Client: The site is a mostly helical surface where greasy side chains lie among acids and amides. How does a binder cover the former while giving the latter polar partners?

Consultant: That is the problem facing this nanobody, whose target is a Sel1 repeat from Snodgrassella. All structures and effects discussed here are computed, not measured.

Client: The target sequence is MSNEKMDTKKSDKFLSTLEAAQKGDADAQFNLGVMYENGEETEQNYAEAYKYYRLAAEQGNIGAQVNLGLFYSEGYEVEQNYEKAAEYYAAAAAQGDAIAQYNLGLLYENGDGVE

The starting binder is DVQLVESGGGLVQPGGSLRLSCAYSGSLFIIYGIDWYRQAPGKERELVAGIAIPRKKSADSTNYADSVKGRFTISRDSAKNTVYLQMNSLKPEDTAVYYCNAGAYGASGYYEYWGQGTQVTVSS

Backbone model:
Amino acid sequence: MSNEKMDTKKSDKFLSTLEAAQKGDADAQFNLGVMYENGEETEQNYAEAYKYYRLAAEQGNIGAQVNLGLFYSEGYEVEQNYEKAAEYYAAAAAQGDAIAQYNLGLLYENGDGVE
Amino acid sequence: DVQLVESGGGLVQPGGSLRLSCAYSGSLFIIYGIDWYRQAPGKERELVAGIAIPRKKSADSTNYADSVKGRFTISRDSAKNTVYLQMNSLKPEDTAVYYCNAGAYGASGYYEYWGQGTQVTVSS
């Protein structure tokens, strides 16, 4: 192998996950987001993590919805926005996720971004 | 999968101290917090202390069972992927197997993971 530049940071696991994510697999999109967030199988990149979590969340992936709720509630990678956090938590909560139900309840209790 | 490995247990006299460690590892998971539980012989497993990994740019959020407040301190070292339980002023009632527990999201949902436990014995 003569080319060692950027490709030495990416594994076959990363590349196969990327291929599945680009074909629209929501679980692969979530996994790619985790890889970018942790710097697992690729260099850490929070902006790419956010992008792929957005794609997975739009397809109903619960973990991605909870992660985006936390990103907006904490202002992590995005400007803090409790209203958007509540929307993502509500989507996950509607699917029965207990973590999302708890966090949504905290927003209601404090009056942050909700009625 | 997530793996949790506890260490630091042992035999200690009343009034003594121990520091437990919970090293966590795994692939494709996001951990939102680590809890310590304990189980004495013939008793139900009970929460001892928990630490939430912050989603804000603030300090870690911690909580404690009333029976250990002021004596136990939970902390983490994110560089080592390890959570610690500093146990001071130990009492015979603290004798138990101590377990760390993590909840994590994988692609298919939320899962709880448990370590194998480490024995703490407080006896003279």
């Amino acid at each position: 192998m003569s080319n060692e530049k950027m490709d030495t940071k990416k594994s076959d696991k990363f590349l196969s996950t990327l291929e599945a994510a680009q074909k629209g697999d929501a679980d692969a999109q979530f996994n790619l987001g985790v890889m970018y967030e942790n710097g697992e199988e690729t260099e850490q990149n929070y902006a790419e993590a956010y992008k792929y979590y957005r794609l997975a969340a739009e397809q109903g992936n619960i973990g991605a919805q909870v992660n985006l709720g936390l990103f907006y509630s904490e202002g992590y990678e995005v400007e803090q926005n409790y209203e958007k956090a509540a929307e993502y938590y509500a989507a996950a909560a509607a699917q029965g996720d207990a973590i999302a139900q708890y966090n949504l309840g905290l927003l209601y209790e404090n009056g942050d971004g909700v009625e | 999968d997530v793996q949790l490995v506890e260490s630091g247990g042992g035999l200690v006299q009343p009034g003594g101290s121990l520091r437990l460690s919970c090293a966590y590892s795994g692939s494709l998971f996001i951990i939102y917090g680590i809890d310590w539980y304990r189980q004495a012989p013939g008793k139900e497993r009970e929460l001892v202390a928990g630490i939430a990994i912050p989603r804000k740019k603030s300090a870690d959020s911690t909580n404690y069972a009333d029976s250990v407040k002021g004596r136990f301190t939970i902390s983490r070292d994110s560089a080592k992927n390890t959570v610690y339980l500093q146990m001071n002023s130990l009492k015979p009632e603290d004798t138990a197997v101590y377990y760390c527990n993590a909840g994590a999201y994988g692609a298919s949902g939320y899962y709880e993971y448990w370590g194998q436990g480490t024995q703490v014995t407080v006896s003279s």

Consultant: Numbering runs sequentially along each chain, without an antibody scheme. Each trial alters the parent, meaning the best design so far.

Client: Does the first trial, S27N in CDR1, hurt or help predicted binding?

Consultant: It is predicted to hurt. The binder's Ser27 hydrogen-bonds to the target's Lys13 and Glu40. Asparagine is also polar but longer, and may not fit between them, though the variant has no reliable pose to check.

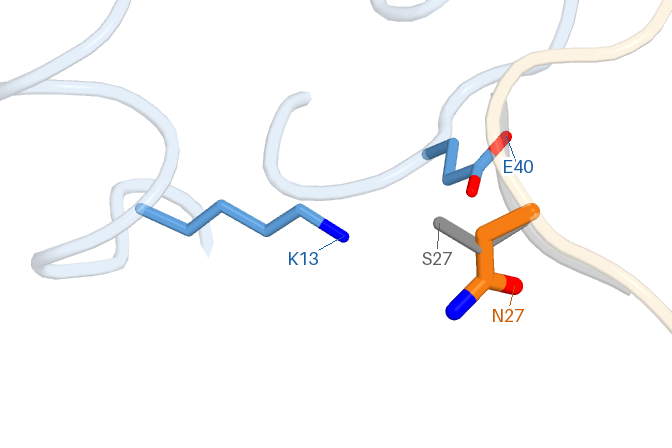
S27N beside the target's Lys13 and Glu40, with the old side chain gray, the new one orange and target residues blue. These views use one predicted model apiece and draw its polar contacts as dashes; a bond that most other predictions lack is treated as absent in the text.

Client: Is A107G in CDR3 expected to bind less well than the parent?

Consultant: Yes, weaker binding is predicted. The binder's Ala107 rests on the target's Asp27, and its backbone hydrogen-bonds to the target's Asn61. Glycine removes the methyl and may loosen the loop, but its placement is uncertain.

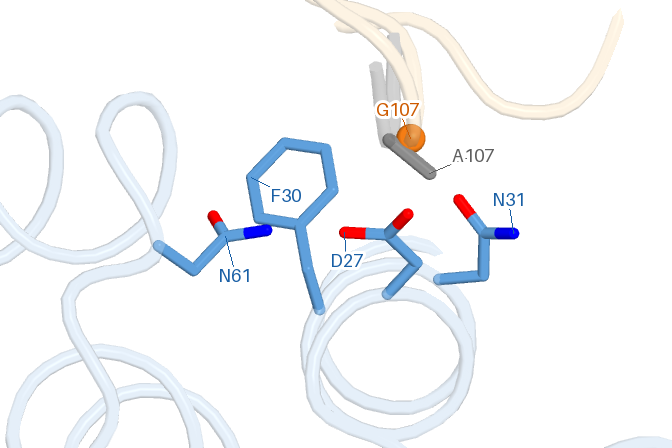
A107G with the target's Asp27, Phe30, Asn31 and Asn61.

Client: Does P54K in CDR2 disrupt association?

Consultant: No, association is predicted to improve. Proline makes no lasting contact, whereas lysine forms a salt bridge with the target's Glu37 and lies against its Leu70. The binder's Arg55 also pairs with the target's Glu74, although the binder's Tyr32 leaves the target's Asn67 and Leu70. Positive charge seems to suit this acidic patch. P54K joins the parent.

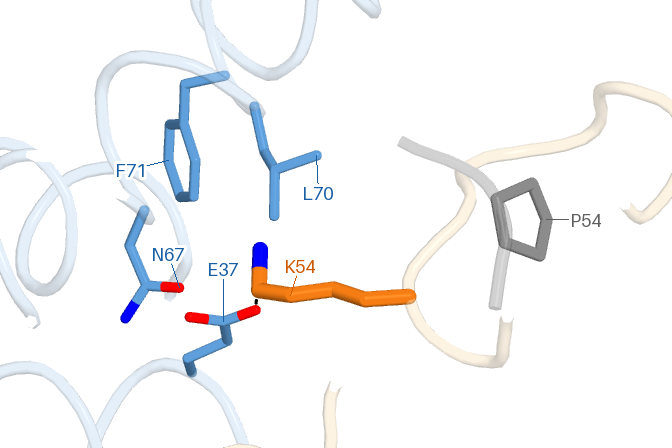
P54K with the target's Glu37, Asn67, Leu70 and Phe71, the old binder overlaid on the new pose.

Client: Is S58D in CDR2, together with Y105F in CDR3, likely to strengthen predicted binding?

Consultant: No, much weaker binding is predicted, with no dependable pose. The binder's Ser58 grazes the target's Glu74, which could repel aspartate. The binder's Tyr105 covers the target's Gly63, Val66, Asp97 and Ile99, and phenylalanine lacks the hydroxyl that bonds to Asp97. Either swap could be responsible.

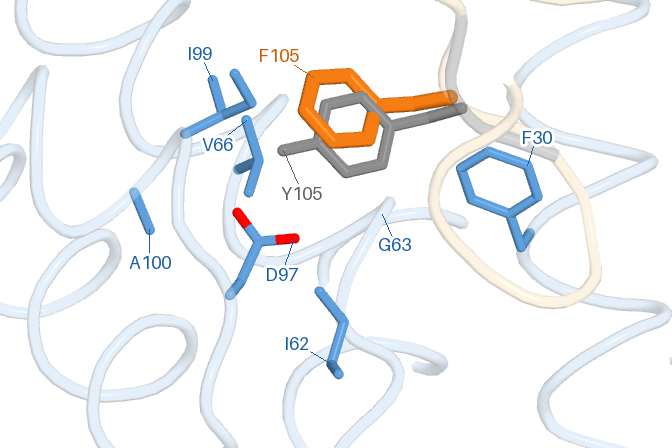
Y105F near the target's Gly63, Val66, Asp97 and Ile99, the variant overlaid on the earlier pose.

Client: Does S58R, with Y110V in CDR3, hurt or help?

Consultant: The pair is expected to hurt. Arginine reaches the target's Tyr76 and the backbone of its Glu74, while valine keeps tyrosine's contact with the target's Ile99. However, the binder's Lys54 and Arg55 trade acidic partners, and its Tyr105 loses the bond to the target's Asp97. Neither swap can be blamed alone.

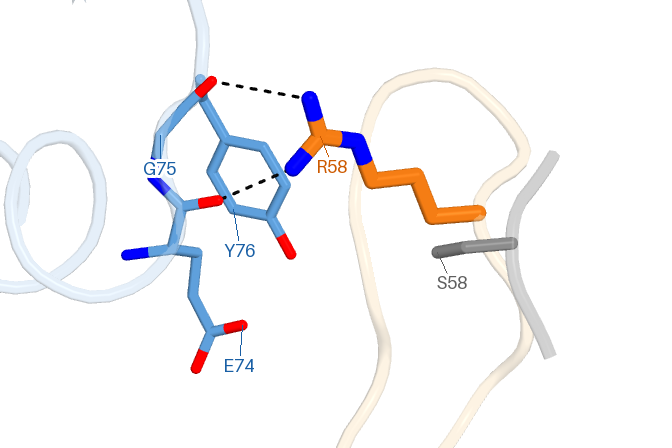
S58R with the target's Glu74, Gly75 and Tyr76, the old binder overlaid on the new pose.

Client: Is G106W in CDR3 predicted to bind less well than the parent?

Consultant: Yes, that is the expectation. Tryptophan, like glycine, only brushes the target's Phe30. The CDR2 contacts rearrange, and hydrogen bonds vanish between the binder's Ser27 and the target's Glu40, and between the binder's Ala107 and the target's Asn61. The rigid rings may unsettle the fit.

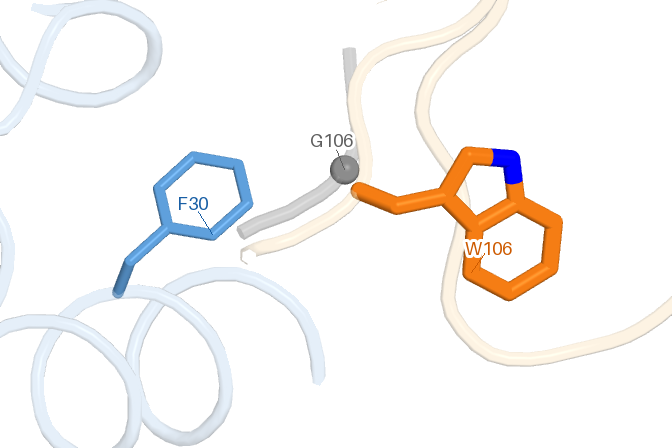
G106W beside the target's Phe30.

Client: Does R55Y in CDR2 disrupt association?

Consultant: Yes, association is predicted to suffer. Tyrosine leans on the target's Leu70 and hydrogen-bonds to its Asn103, but gives up arginine's salt bridge with the target's Glu74. The charge appears to be worth more.

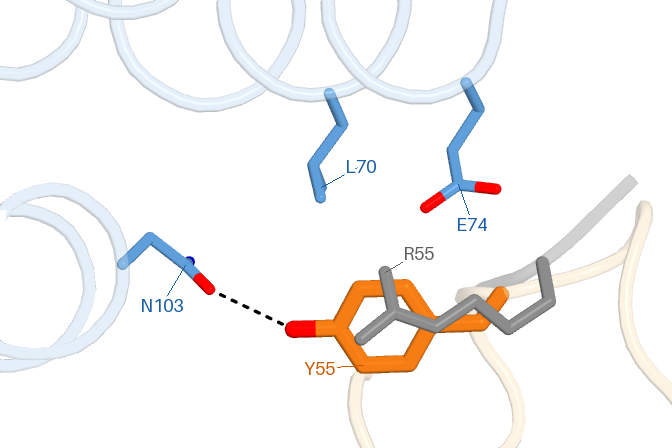
R55Y with the target's Leu70, Glu74 and Asn103.

Client: Is Y105L expected to strengthen binding?

Consultant: No, it is predicted to weaken it greatly. Leucine has neither the flat ring that spreads over the target's Gly63, Val66 and Ile99 nor the hydroxyl for its Asp97. Greasiness alone seems insufficient, though no trustworthy pose emerges.

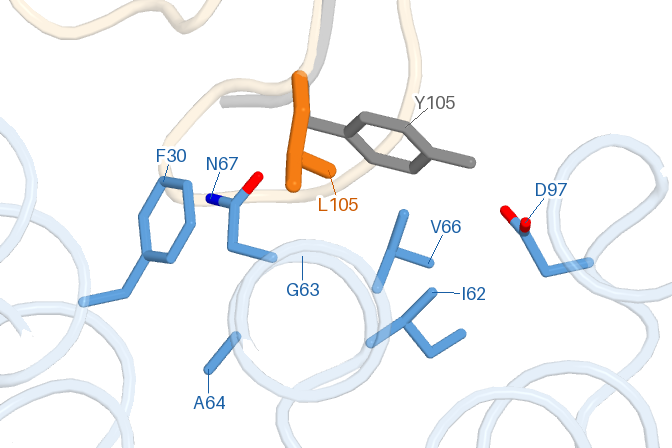
Y105L near the target's Gly63, Val66 and Asp97, the variant overlaid on the earlier pose.

Client: Does G106M hurt or help?

Consultant: It is predicted to help, although methionine too only skims the target's Phe30. The binder's Arg55 takes over the target's Glu37 from Lys54 and gains the target's Asn67 and Phe71, while CDR1 loses contacts with the target's Glu37 and Asn38. A flexible chain may fit where tryptophan does not, but local contacts leave the gain unexplained. G106M is carried forward.

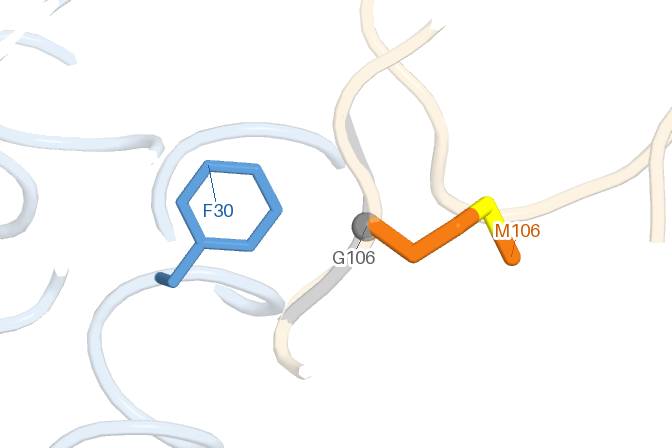
G106M beside the target's Phe30.

Client: Is L28N in CDR1, with Y110R, expected to bind less well than the parent?

Consultant: Yes, far weaker binding is predicted. The binder's Leu28 nestles against the target's Lys13, Asn31 and Met35; of these, asparagine keeps only Asn31. The neighboring Ser27 also loses both hydrogen bonds. Arginine still touches the target's Ile99, so suspicion falls on the lost leucine, but the swaps are not separated.

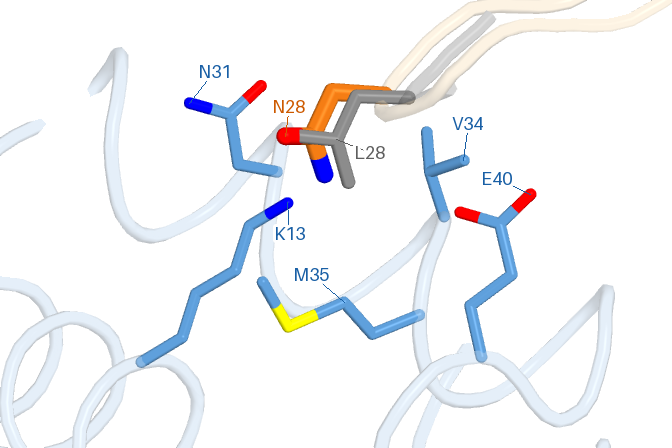
L28N with the target's Lys13, Asn31, Val34, Met35 and Glu40.

Client: Does K57R in CDR2 disrupt association?

Consultant: Yes, in the prediction it does. Neither residue holds a steady contact. The binder's Tyr32 gains contacts, while its Arg55 loses the target's Phe71 and a backbone bond to Glu74. Any cause seems indirect, since the charge is unchanged.

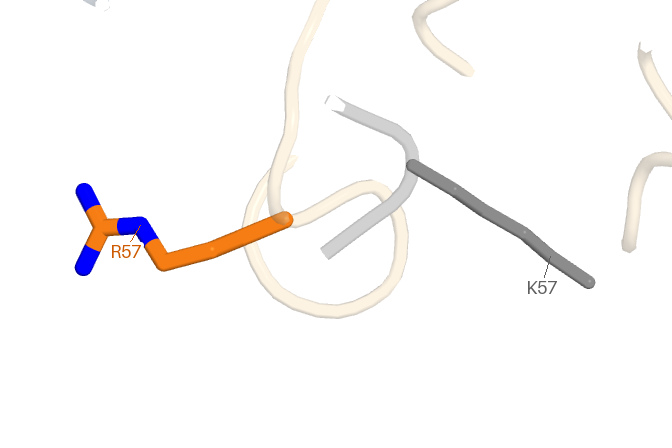
K57R, with no target residue close enough to draw.

Client: Is Y111E in CDR3 likely to strengthen predicted binding?

Consultant: No, it is predicted to be neutral. Neither tyrosine nor glutamate engages the target, which probably explains why so different a side chain is tolerated. The parent stays as it is.

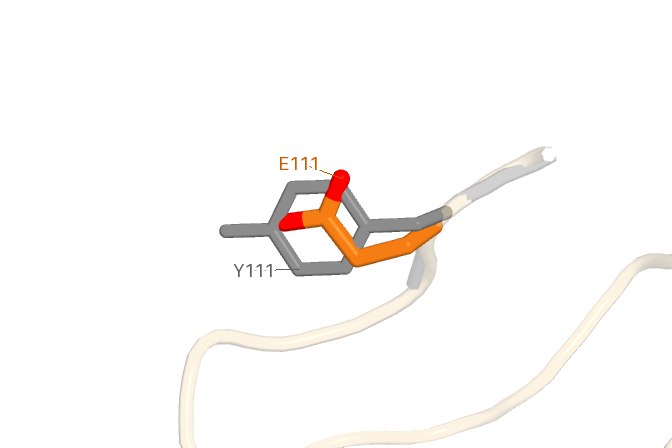
Y111E, with no target residue close enough to draw.

Client: Does Y32M in CDR1, combined with Y111E, hurt or help?

Consultant: The pair is predicted to help. Tyrosine touches the target's Ile99, while methionine settles on its Leu70, a good match for a pliable nonpolar chain. The binder's Arg55 also gains Leu70, and its Ala59 meets the target's Glu74. Glu111 still touches nothing and is neutral alone, so Y32M probably earns the credit. Both enter the parent.

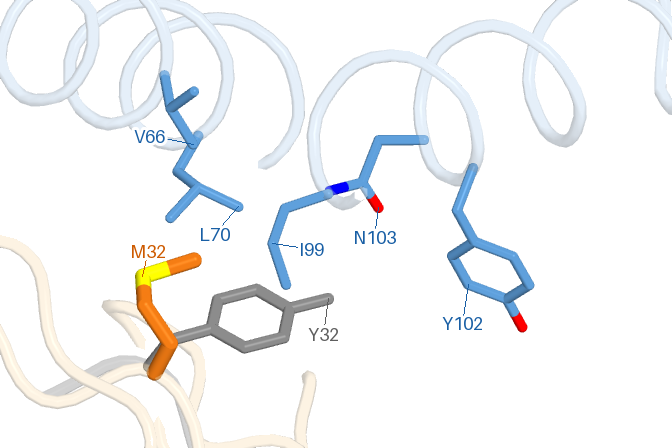
Y32M with the target's Val66, Leu70 and Ile99.

Client: Is F29S in CDR1 predicted to bind less well than this parent?

Consultant: Yes, much weaker binding is expected. Both residues have only glancing contact with the target's Val34 and Asn38, yet the binder's Arg55 and Ala59 lose packing around the target's Leu70 and Glu74. Phenylalanine may support the loop's shape; its direct contacts cannot account for the drop.

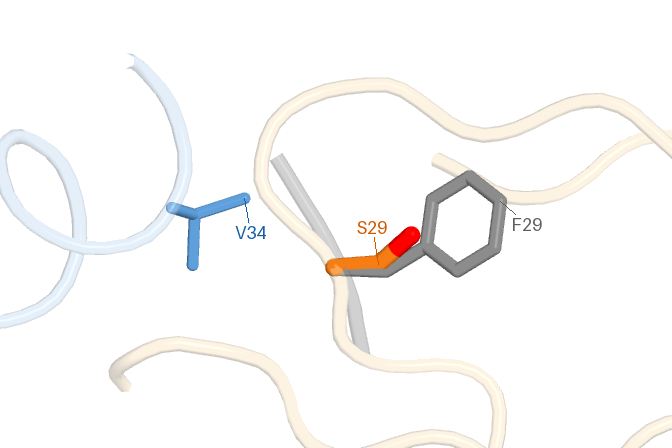
F29S beside the target's Val34.

Client: Does Y105F on its own disrupt association?

Consultant: Yes, weaker association is predicted. The ring keeps its packing and adds the target's Ile62, but the hydrogen bond to the target's Asp97 is gone, and the binder's Arg55 loses some packing. The hydroxyl therefore seems useful even when the ring stays in place.

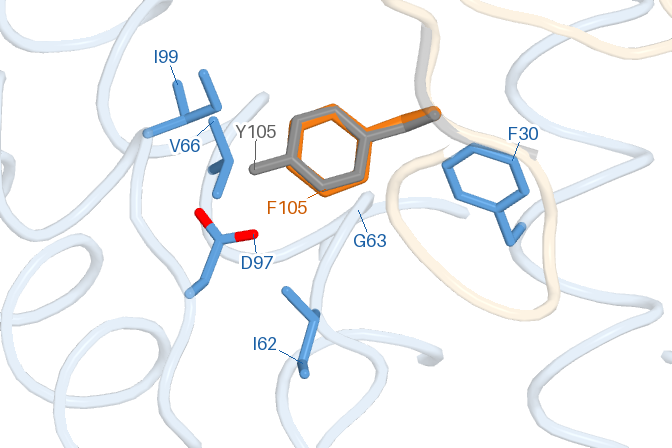
Y105F with the target's Ile62, Gly63, Val66, Asp97 and Ile99.

Client: Is I30L in CDR1, with A107L, expected to strengthen binding?

Consultant: No, a large loss is predicted. The binder's Ile30 fits among the target's Phe30, Val34, Tyr53 and Asn67, and its Ala107 sits against the target's Asp27 and Phe30. Leucine branches differently from the first and is bulkier than the second. Either could spoil a snug fit, but the pose is too uncertain to tell.

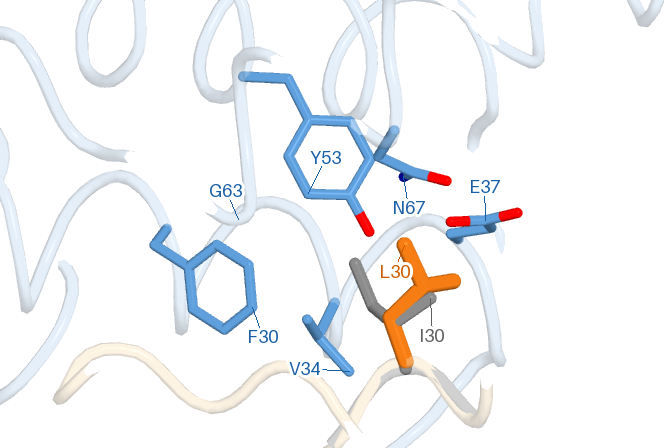
I30L near the target's Phe30, Val34, Tyr53 and Asn67, the variant overlaid on the earlier pose.

Client: Does M32A hurt or help?

Consultant: It is predicted to hurt badly. Alanine falls short of the target's Leu70, which the binder's Arg55 also leaves. The binder's Ile30 shifts from the target's Phe30 and Tyr53 toward its Glu37. Methionine's advantage over tyrosine thus seems to involve reach and packing, beyond simply shedding bulk.

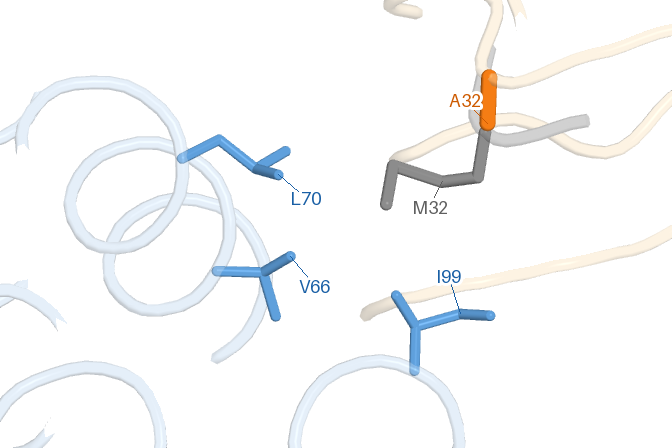
M32A with the target's Val66, Leu70 and Ile99.

Client: Is G26D in CDR1 expected to bind less well than the parent?

Consultant: Yes, sharply weaker binding is predicted. Both residues barely meet the target's Glu40, but the binder's Leu28 loses its backbone bond to that acid, and its Ser27 lets go of the target's Lys13. Charge repulsion could contribute, as could losing glycine's backbone freedom.

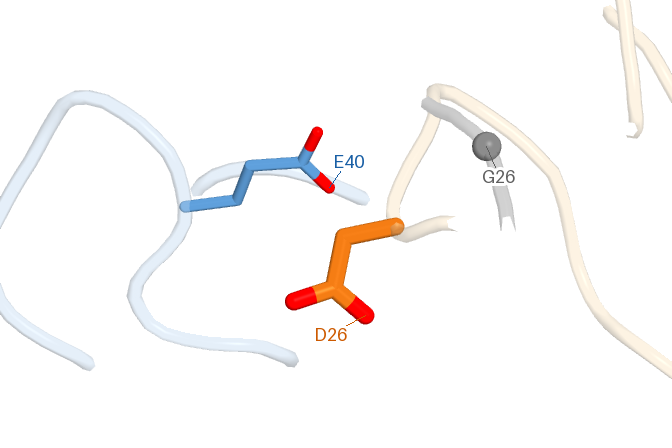
G26D beside the target's Glu40.

Client: Does G26N with R55S disrupt association?

Consultant: Yes, severe disruption is predicted, and the pose shifts. Asparagine presses on the target's Glu40, and the same two CDR1 bonds disappear without any added negative charge, hinting that glycine itself matters. Serine replaces arginine's salt bridge to the target's Glu37 and its broad packing with a backbone bond to the target's Tyr76. The two effects cannot be disentangled.

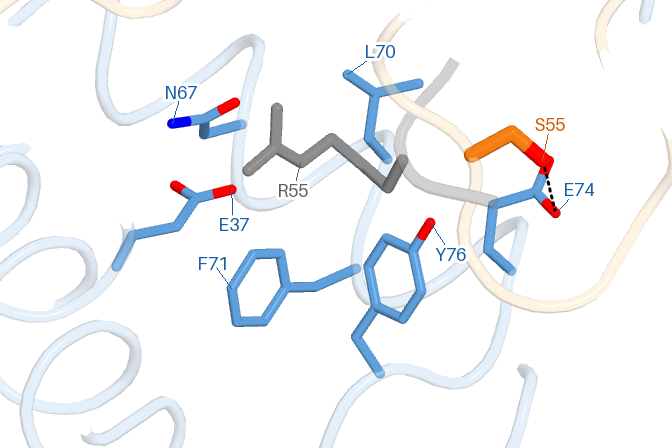
R55S with the target's Glu37, Leu70, Phe71, Glu74 and Tyr76.

Client: Which design comes out best overall?

Consultant: The one carrying Y32M, P54K, G106M and Y111E. It is predicted to bind far better than the start, with a confidently modelled interface.

Its sequence is DVQLVESGGGLVQPGGSLRLSCAYSGSLFIIMGIDWYRQAPGKERELVAGIAIKRKKSADSTNYADSVKGRFTISRDSAKNTVYLQMNSLKPEDTAVYYCNAGAYMASGYEEYWGQGTQVTVSS

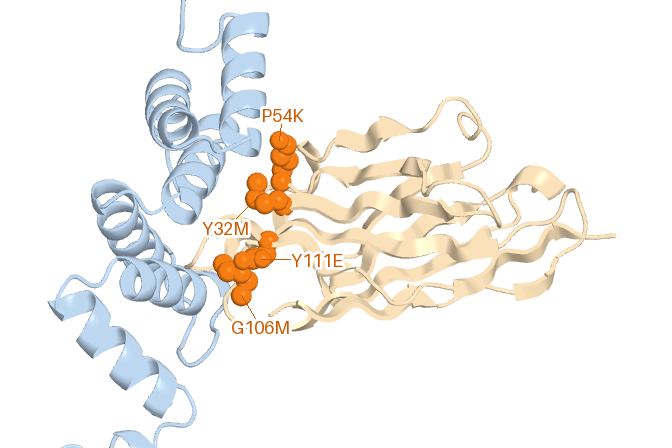
The final complex, with the target pale blue, the binder pale orange and side chains that differ from the start as orange spheres.

Client: What does this target want from a binder?

Consultant: In CDR1, the predictions favor a small hydroxyl at 27 for the target's Lys13 and Glu40, and nonpolar side chains along its helices: Leu28 against Met35, Ile30 against Phe30 and Val34, and Met32 reaching Leu70. The binder's Gly26 and Phe29 seem worth keeping despite little direct contact.

In CDR2, they favor long, positive side chains facing the target's Glu37 and Glu74. The binder's Arg55 supplies both charge and packing, flanked by Lys54 and Lys56. In CDR3, they favor Tyr105, with its ring on the target's Val66 and Ile99 and its hydroxyl on Asp97, followed by flexible Met106 and compact Ala107. The binder's Tyr110 also covers the target's Ile99, while position 111 tolerates an acid.

They argue against shrinking the binder's residues 29, 32 or 107, removing the charge at 55 or the hydroxyl at 105, and placing tryptophan at 106 or aspartate at 26. Even conservative swaps such as K57R can carry a predicted cost.